# Changing a nanobody against a bacterial UspA domain-containing protein

The target was a bacterial UspA domain-containing protein: MTMKVLCPTDGTPHSMQAVVAAAELATKYGAALTICVVNVAHGGGRGPLIHHWSDAEAQKLLDDAVAVAGQNGQSDVHTAIVIDREAASGIVGYAETHQIDHIVMGTGDKRGLSRLVLGSVAADVAARAHCSVTIAR

The starting nanobody, numbered sequentially along its chain, was: QVQLVESGGGLVQPGGSLRLSCVDSRSLISGFATNWYRQAPGKERELVAALFRSGSTDYADSVKGRFTISRDNAKNTVYLQMRDLKPEDTAVYYCNLGIIDQFEGTPWGQGTQVTVSS

Co-folded model of the target and the binder:
């Protein structure tokens, strides 16, 4: 049975560090790697429902992460775009329905910080997921 | 490999009601947003209703107050309860899930026809 690793990305430098870590972990364990983007849906009050990224933008985030994974030994990765009201919900929903064994994610944008601050998405995923979660730095 | 099958459409008089069903054979609806779209002849497909994992909903202005989206995760089914139907609601109705993956075919099923006429 092949181990399944999920790596969400949002295009930030910390999320790309997570892609590198996920690719290394997948290589070491012979795991199947999936990279996902959660495209958060906003609005619906006085106007149409809108997504945080356009379809083209969300695809570019995936393409960039796939390229990084490929540079790190993972040339045959799975990808997904998930629509949800919040990123953590989308990540957990994918992991539950696709029997993900391990989630690898970044710490969020910490530009200029001298110490780790766990972002709200990463904290929420760690609290809600029923599989192992690694926070890559 | 999401497979979604819509049903419950039919011919109904103006002011009538119908409940559409969308069954997900892969049991994925608990993990994603669920949506209903419709496409009238000669028109673009439009979002009618969305239901998110959080329970929040969104509706097209043209159906707000008349249509209710819901789901039953145990039955892997999404519903669209339509009330006070009008001729402009005539369309083929489709459901889908808020997931797009690289192994996707279109998420669209065959749809179910709703016709509102006297």
């Amino acid at each position: 049975m092949t181990m399944k690793v999920l790596c969400p990305t949002d295009g930030t430098p910390h999320s790309m560090q997570a892609v590198v870590a996920a690719a290394e972990l997948a290589t070491k364990y012979g795991a199947a790697l999936t990279i996902c983007v959660v495209n958060v849906a906003h609005g619906g009050g006085r106007g149409p429902l809108i997504h945080h990224w356009s379809d083209a933008e969300a695809q570019k985030l995936l393409d960039d992460a796939v390229a990084v994974a490929g540079q790190n030994g993972q040339s045959d990765v799975h990808t997904a775009i998930v629509i949800d009201r919040e990123a953590a919900s989308g990540i957990v929903g994918y992991a539950e329905t696709h029997q993900i064994d391990h989630i690898v994610m970044g710490t969020g944008d910490k530009r200029g910080l001298s110490r780790l601050v766990l972002g709200s998405v990463a904290a929420d995923v760690a609290a809600r997921a029923h599989c192992s979660v690694t926070i890559a730095r | 490999q999401v497979q979604l099958v819509e049903s419950g459409g039919g011919l109904v008089q103006p002011g009538g009601s119908l409940r559409l069903s969308c069954v997900d054979s892969r049991s994925l609806i608990s993990g994603f947003a669920t949506n209903w779209y419709r496409q009238a002849p000669g028109k673009e497909r439009e979002l009618v209703a969305a239901l998110f994992r959080s329970g929040s909903t969104d509706y097209a202005d043209s159906v707000k107050g008349r249509f209710t989206i819901s789901r039953d995760n145990a039955k892997n089914t999404v519903y669209l309860q339509m009330r006070d139907l009008k001729p402009e609601d005539t369309a083929v109705y489709y459901c889908n899930l808020g997931i797009i993956d690289q192994f996707e075919g279109t998420p669209w099923g065959q749809g179910t026809q709703v016709t509102v006429s006297s």

All structures and effects on binding here were computed rather than measured, and each outcome reflects how a structure prediction model judged the interface.

## Trial 1: serine 27 to glycine and phenylalanine 52 to isoleucine

With serine 27 changed to glycine and phenylalanine 52 to isoleucine, the nanobody was expected to be a much weaker binder than the starting design, which remained the baseline. Ser27 in CDR1 had made no lasting contact, whereas Phe52 in CDR2 had rested against the target's Ala41, Leu49, Asp84 and Arg85. The variant could not be placed reliably on the target. A smaller, branched side chain probably could not replace the broad ring, although glycine may also have loosened CDR1.

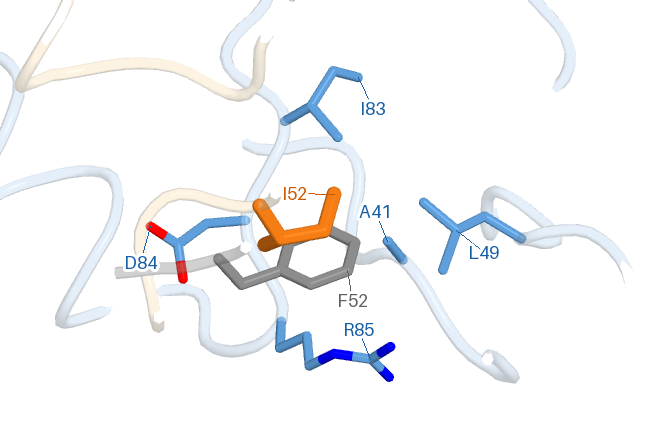
Phenylalanine 52 to isoleucine, with the old side chain in gray, the new one in orange and target residues Ala41, Leu49, Ile83, Asp84 and Arg85 in blue. In every panel, a dashed line is a polar contact in that particular model; the text follows the consensus of the predictions, so the two can differ.

## Trial 2: phenylalanine 32 to valine and phenylalanine 103 to serine

Changing phenylalanine 32 to valine and phenylalanine 103 to serine was expected to give a weaker binder, so neither was kept. In CDR1, Phe32 had covered the target's Val82, Tyr94, Thr97 and His98, but valine only grazed Thr97. In CDR3, Phe103 had leaned on target His78, which serine hardly reached. The binder's Gln102 also lost its contacts with target Val77 and His78, while gaining packing against Thr79. Removing either ring could have left too little surface buried.

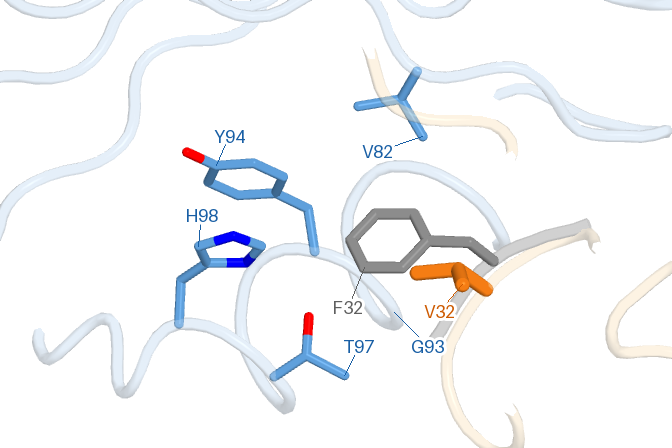
Phenylalanine 32 to valine, beside target Val82, Gly93, Tyr94, Thr97 and His98.

## Trial 3: glycine 98 to tyrosine and aspartate 101 to tyrosine

A much weaker binder was expected from changing glycine 98 to tyrosine and aspartate 101 to tyrosine, and the baseline stood. Gly98 in CDR3 had formed a backbone-to-backbone hydrogen bond with Ile83 on a target strand, while the binder's Asp101 had only brushed that strand's Thr79 and Ala80. No dependable complex emerged for the variant. Backbone pairing requires a close approach, which either bulky ring might have obstructed.

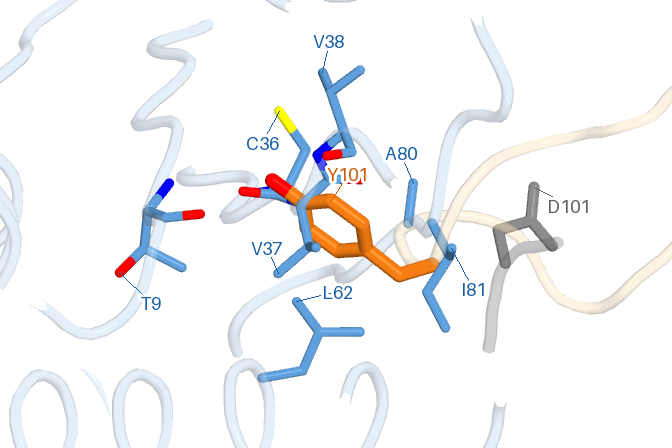
Aspartate 101 to tyrosine, overlaid on the baseline's pose, with target residues including Val38, Leu62, Ala80 and Ile81.

## Trial 4: phenylalanine 52 to valine and serine 56 to arginine

The variant combining phenylalanine 52 to valine with serine 56 to arginine was expected to be a far weaker binder and was dropped. Both original residues had met the target's Arg85, Phe52 through packing and Ser56 through a hydrogen bond. The variant's position on the target was uncertain. Shrinking residue 52 may have cost packing, as suspected in trial 1, and the new arginine could have been repelled by target Arg85.

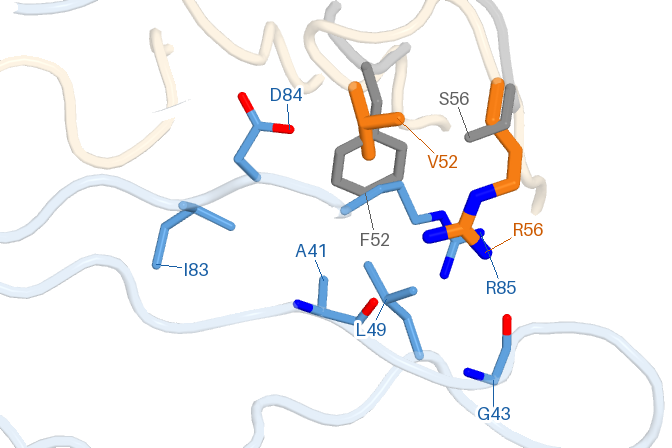
Phenylalanine 52 to valine and serine 56 to arginine, overlaid on the baseline's pose near target Ala41, Leu49, Asp84 and Arg85.

## Trial 5: glycine 31 to lysine and phenylalanine 103 to leucine

Changing glycine 31 to lysine and phenylalanine 103 to leucine was expected to make a much weaker binder, leaving the baseline in place. Gly31 in CDR1 had lain lightly against Gly93, Tyr94 and Thr97 of a target helix, and the binder's Phe103 had contacted target His78. The prediction settled on no clear binding arrangement. A long, charged lysine may have fitted poorly so near the helix, but its effect could not be separated from the loss of the ring at 103.

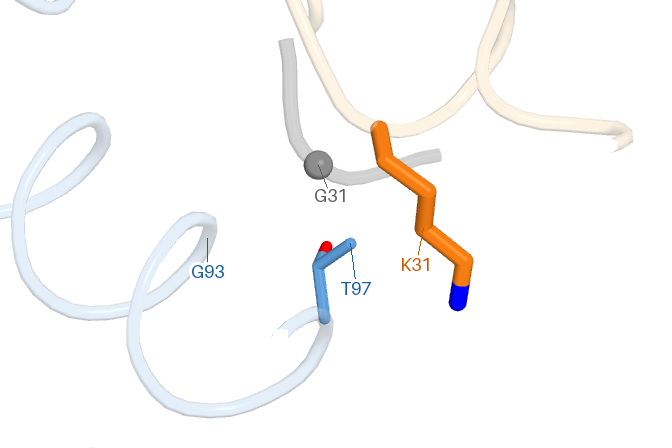
Glycine 31 to lysine, beside target Gly93 and Thr97.

## Trial 6: isoleucine 29 to valine and glutamine 102 to proline

With isoleucine 29 changed to valine and glutamine 102 to proline, the design was expected to be a stronger binder and became the baseline. Neither residue at CDR1 position 29 touched the target consistently. Gln102 in CDR3 had packed against target His78 and hydrogen-bonded to the backbone of Val77 and to both the backbone and side chain of Thr79. Proline, which has no backbone amide hydrogen to donate, simply rested against Thr79.

Losing hydrogen bonds did not explain the gain. Proline's rigid ring may have held CDR3 in a useful shape, or Val29 may have helped indirectly.

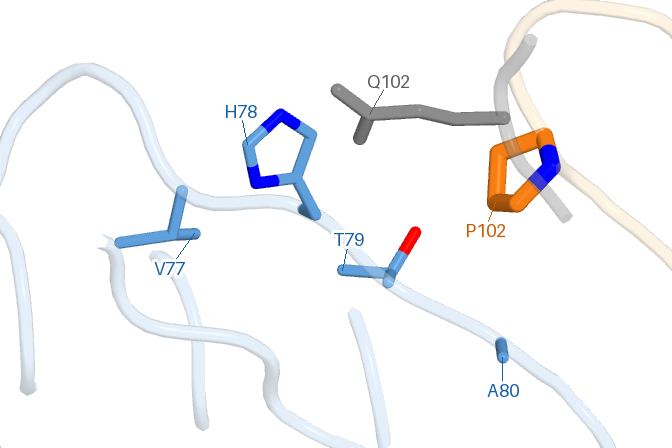
Glutamine 102 to proline, with target Val77, His78, Thr79 and Ala80.

## Trial 7: glycine 98 to asparagine

Changing glycine 98 to asparagine alone was expected to yield a far weaker binder, so glycine stayed. Its backbone had paired with that of target Ile83, whereas the variant had no trustworthy placement. Unlike trial 3, this isolated position 98. Both results suggested that the site had little room for a side chain, or needed a backbone shape that glycine adopts most easily.

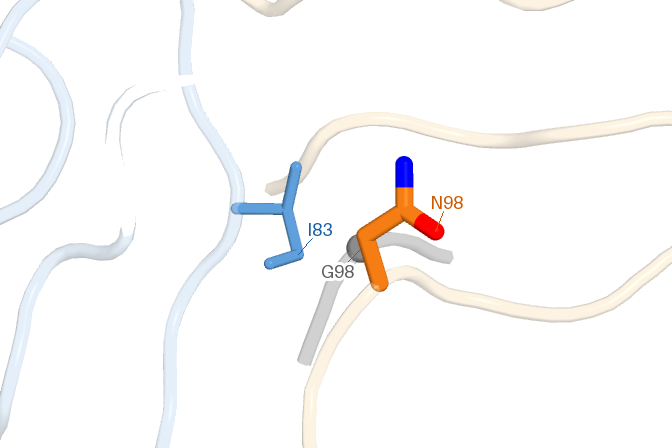
Glycine 98 to asparagine, next to target Ile83.

## Trial 8: phenylalanine 32 to tyrosine

The change of phenylalanine 32 to tyrosine was expected to produce a much weaker binder and was set aside. Phe32 had packed against the target's Val82, Gly93, Tyr94, Thr97 and His98. Tyrosine still met Val82, Tyr94 and Thr97, but lost the packing on Gly93 and hydrogen-bonded to His98 instead of packing against it. The binder's Pro102 also lost its packing against target Thr79.

The new bond may not have repaid the cost of removing water from the hydroxyl and making room for it. Alongside trial 2, this suggested a site closely matched to phenylalanine.

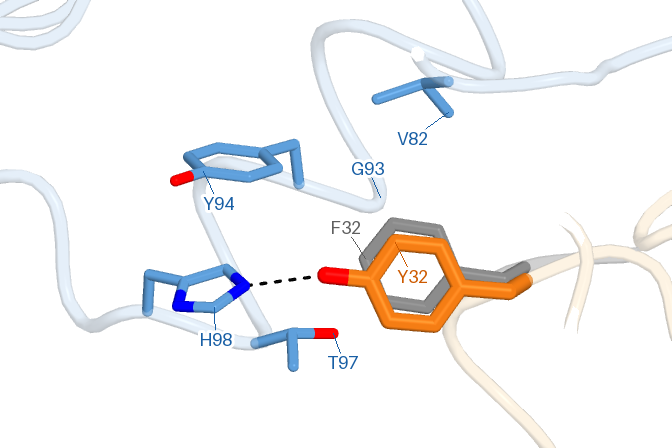
Phenylalanine 32 to tyrosine, among target Val82, Gly93, Tyr94, Thr97 and His98.

## Trial 9: leucine 28 to serine and alanine 33 to serine

A far weaker binder was expected after changing leucine 28 to serine and alanine 33 to serine, and neither was carried forward. In CDR1, Leu28 had lain against target Thr97, and Ala33 had just reached target Ile83. The variant could not be positioned with confidence. Polar serines plausibly suited these nonpolar contacts less well, though either change could have been responsible.

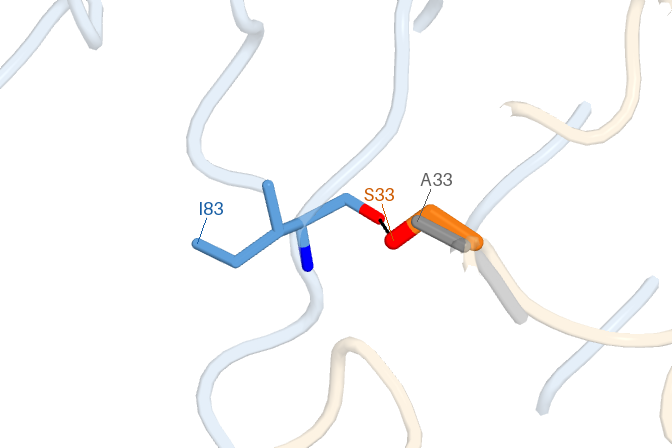
Alanine 33 to serine, beside target Ile83.

## Trial 10: leucine 28 to phenylalanine and alanine 33 to isoleucine

Changing leucine 28 to phenylalanine and alanine 33 to isoleucine was expected to give a much weaker binder, so the baseline held. Phe28 reached target His98 as well as Thr97, and the binder's Ile33 and Ile100 both now pressed against target Ile83. In CDR2, however, Phe52 lost its packing with target Ala41, and Asp58 with target Leu49. Added bulk in CDR1 may have shifted the nanobody, making contacts in one place at the expense of another.

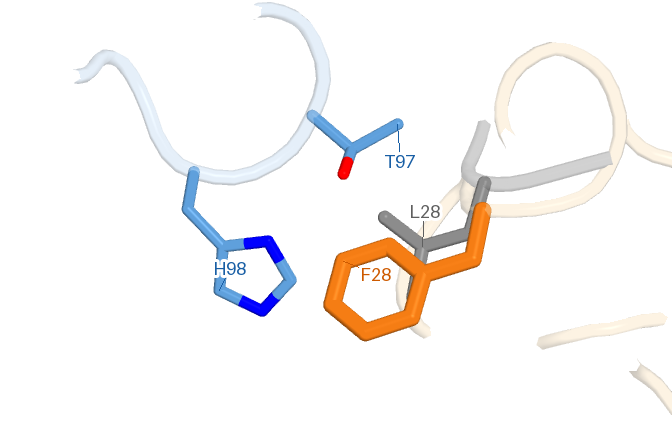
Leucine 28 to phenylalanine, with target Thr97 and His98.

## Trial 11: glycine 31 to valine

With glycine 31 changed to valine, the nanobody was expected to be a far weaker binder, and glycine was retained. Valine packed against target Gly93 and Thr97, which glycine had only skimmed, but the binder's Arg53 lost a hydrogen bond to target Ser89. The side chain may have acted as a wedge against the helix, an interpretation that also fitted the lysine in trial 5.

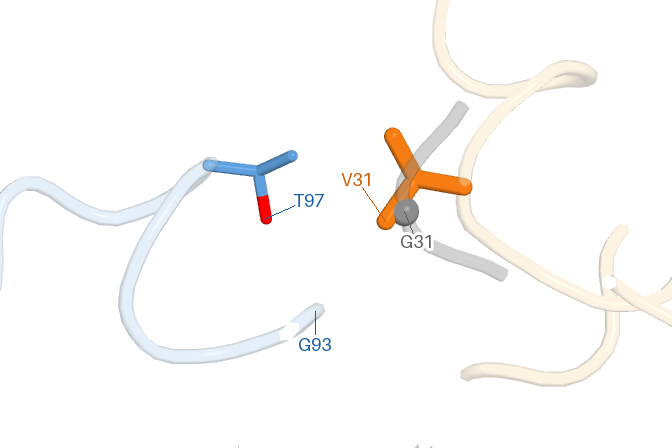
Glycine 31 to valine, beside target Gly93 and Thr97.

## Trial 12: isoleucine 99 to leucine and isoleucine 100 to serine

Changing isoleucine 99 to leucine and isoleucine 100 to serine was expected to make a stronger binder, and both joined the baseline. These CDR3 positions kept their roles: Leu99 packed against target Tyr94, and Ser100 paired through its backbone with target Ile81. Nearby, target Thr79 gained a hydrogen bond with the binder's Asp101 and packing from Phe103, while losing that from Pro102.

Because position 100 bonded through its backbone, a large hydrophobic side chain was apparently unnecessary. The pair may have let CDR3 settle better along the strand, but neither change was tested alone.

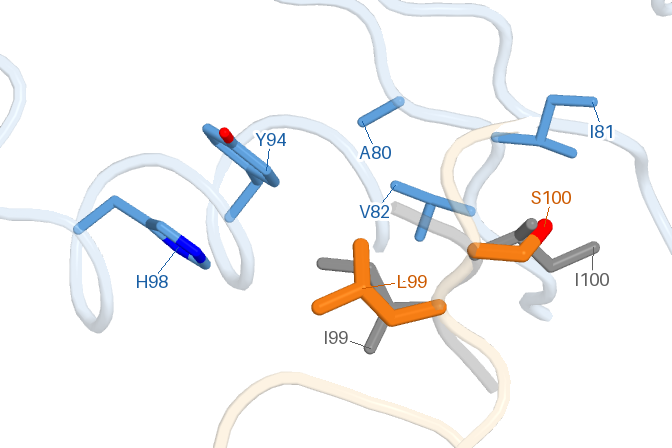
Isoleucine 99 to leucine and isoleucine 100 to serine, with target Ala80, Ile81, Val82, Tyr94 and His98.

## Trial 13: serine 100 to lysine and aspartate 101 to asparagine

The design with serine 100 changed to lysine and aspartate 101 to asparagine was expected to be a much weaker binder and was discarded. Lys100 preserved the backbone bond to target Ile81 and added packing there. Asn101, however, lost the hydrogen bond to target Thr79, and the binder's Pro102 replaced Phe103 against that residue. Neutral asparagine may have been a poorer acceptor than aspartate, or lysine may have disturbed the loop.

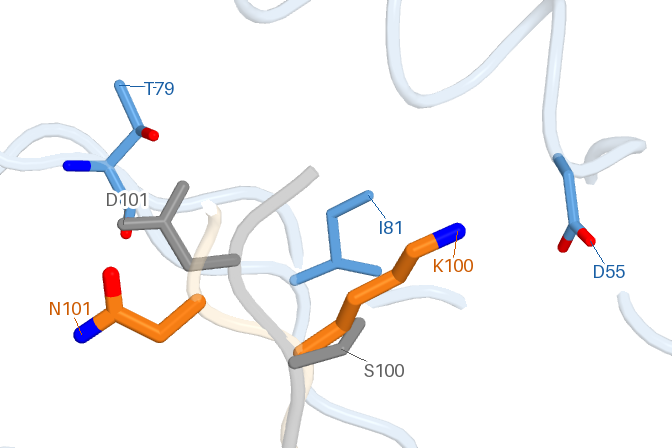
Serine 100 to lysine and aspartate 101 to asparagine, with target Asp55, Thr79 and Ile81.

## Trial 14: arginine 53 to phenylalanine

Changing arginine 53 to phenylalanine was expected to leave a far weaker binder, so arginine stayed. Arg53 in CDR2 had hydrogen-bonded to the backbone and side chain of target Ser89, lain against Gly93 and formed a salt bridge with Glu96. The variant gave no convincing complex. A phenyl ring could supply none of those polar bonds, which presumably outweighed any repulsion from the target's nearby Arg128.

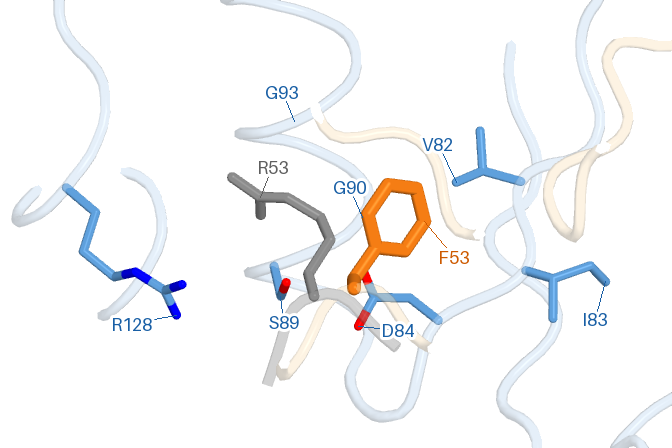
Arginine 53 to phenylalanine, overlaid on the baseline's pose, with target residues including Ser89, Gly90, Gly93 and Arg128.

## Trial 15: glycine 31 to proline and arginine 53 to proline

Together, glycine 31 to proline and arginine 53 to proline were expected to give a much weaker binder, and the baseline was unchanged. Gly31 had sat close to the target helix, where Arg53 had held target Ser89 and Glu96. How the variant would meet the target was unresolved. Proline added bulk at 31 and removed the charged group at 53, consistent with the costs seen in trials 11 and 14, and may also have distorted either loop.

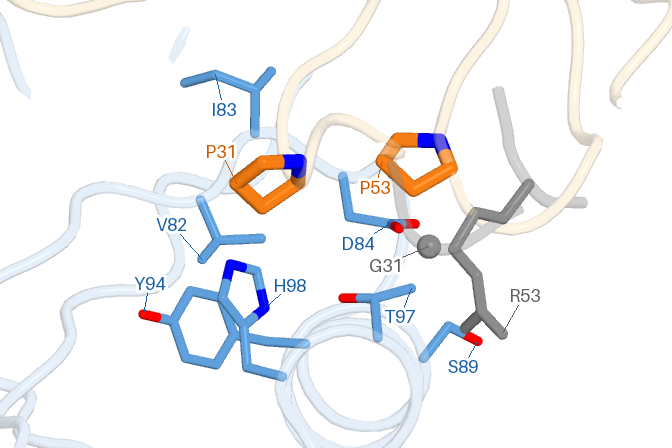
Arginine 53 to proline and glycine 31 to proline, with target residues including Asp84, Ser89, Tyr94 and Thr97.

## Trial 16: aspartate 58 to tyrosine

With aspartate 58 changed to tyrosine, the nanobody was expected to be a stronger binder and became the baseline. In the preceding baseline, Asp58 in CDR2 had packed only against target Gly44, while tyrosine reached both Gly44 and Leu49. An aromatic ring probably suited this loop surface of exposed backbone and hydrophobic leucine better than a short, charged side chain.

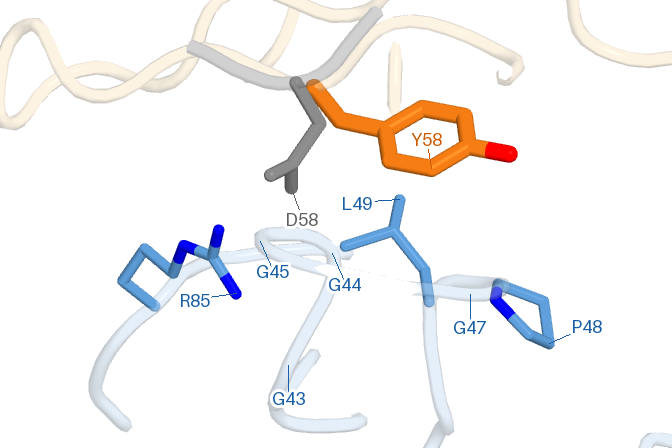
Aspartate 58 to tyrosine, with target residues including Gly44, Gly45, Pro48, Leu49 and Arg85.

## The resulting design and the target's preferences

The best design overall came from trial 16: QVQLVESGGGLVQPGGSLRLSCVDSRSLVSGFATNWYRQAPGKERELVAALFRSGSTYYADSVKGRFTISRDNAKNTVYLQMRDLKPEDTAVYYCNLGLSDPFEGTPWGQGTQVTVSS

It carried isoleucine 29 to valine, aspartate 58 to tyrosine, isoleucine 99 to leucine, isoleucine 100 to serine and glutamine 102 to proline, and was expected to be a much stronger binder than the start. In its confidently predicted interface, the binder's Pro102 lay against target Gln59, Leu62 and Ile81, and framework Lys64 hydrogen-bonded to the backbone of target Gly45.

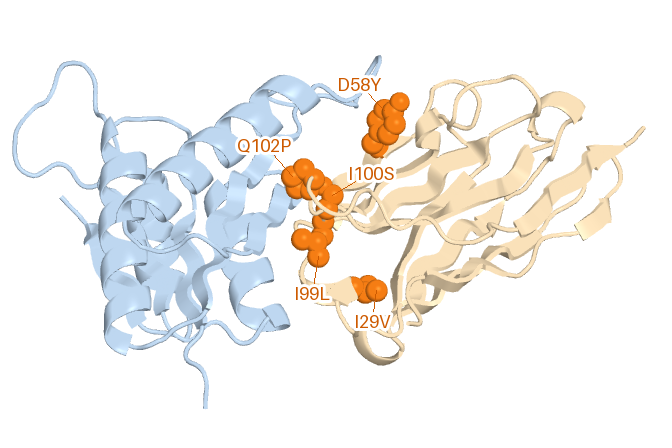
The whole final complex, with the target in pale blue, the binder in pale orange and side chains that differ from the start as orange spheres.

Against the target helix, the predictions favored a binder with phenylalanine at 32, leucine at 28, glycine at 31 and arginine at 53 to reach target Ser89 and Glu96. At the target loops around Leu49 and Arg85, they favored aromatic rings at binder positions 52 and 58 and a small polar Ser56. The evidence for 28, 52 and 56 came only from paired changes.

Along the target strand from Thr79 to Ile83, they favored a CDR3 that paired through the backbones of Gly98 and Ser100, supported by a hydrogen-bonding Asp101 and nonpolar Leu99, Pro102 and Phe103. The changes to avoid, by these predictions, were larger residues at 31 or 98, a hydroxyl on the ring at 32, loss of arginine at 53, and making 28 and 33 jointly bulkier or more polar.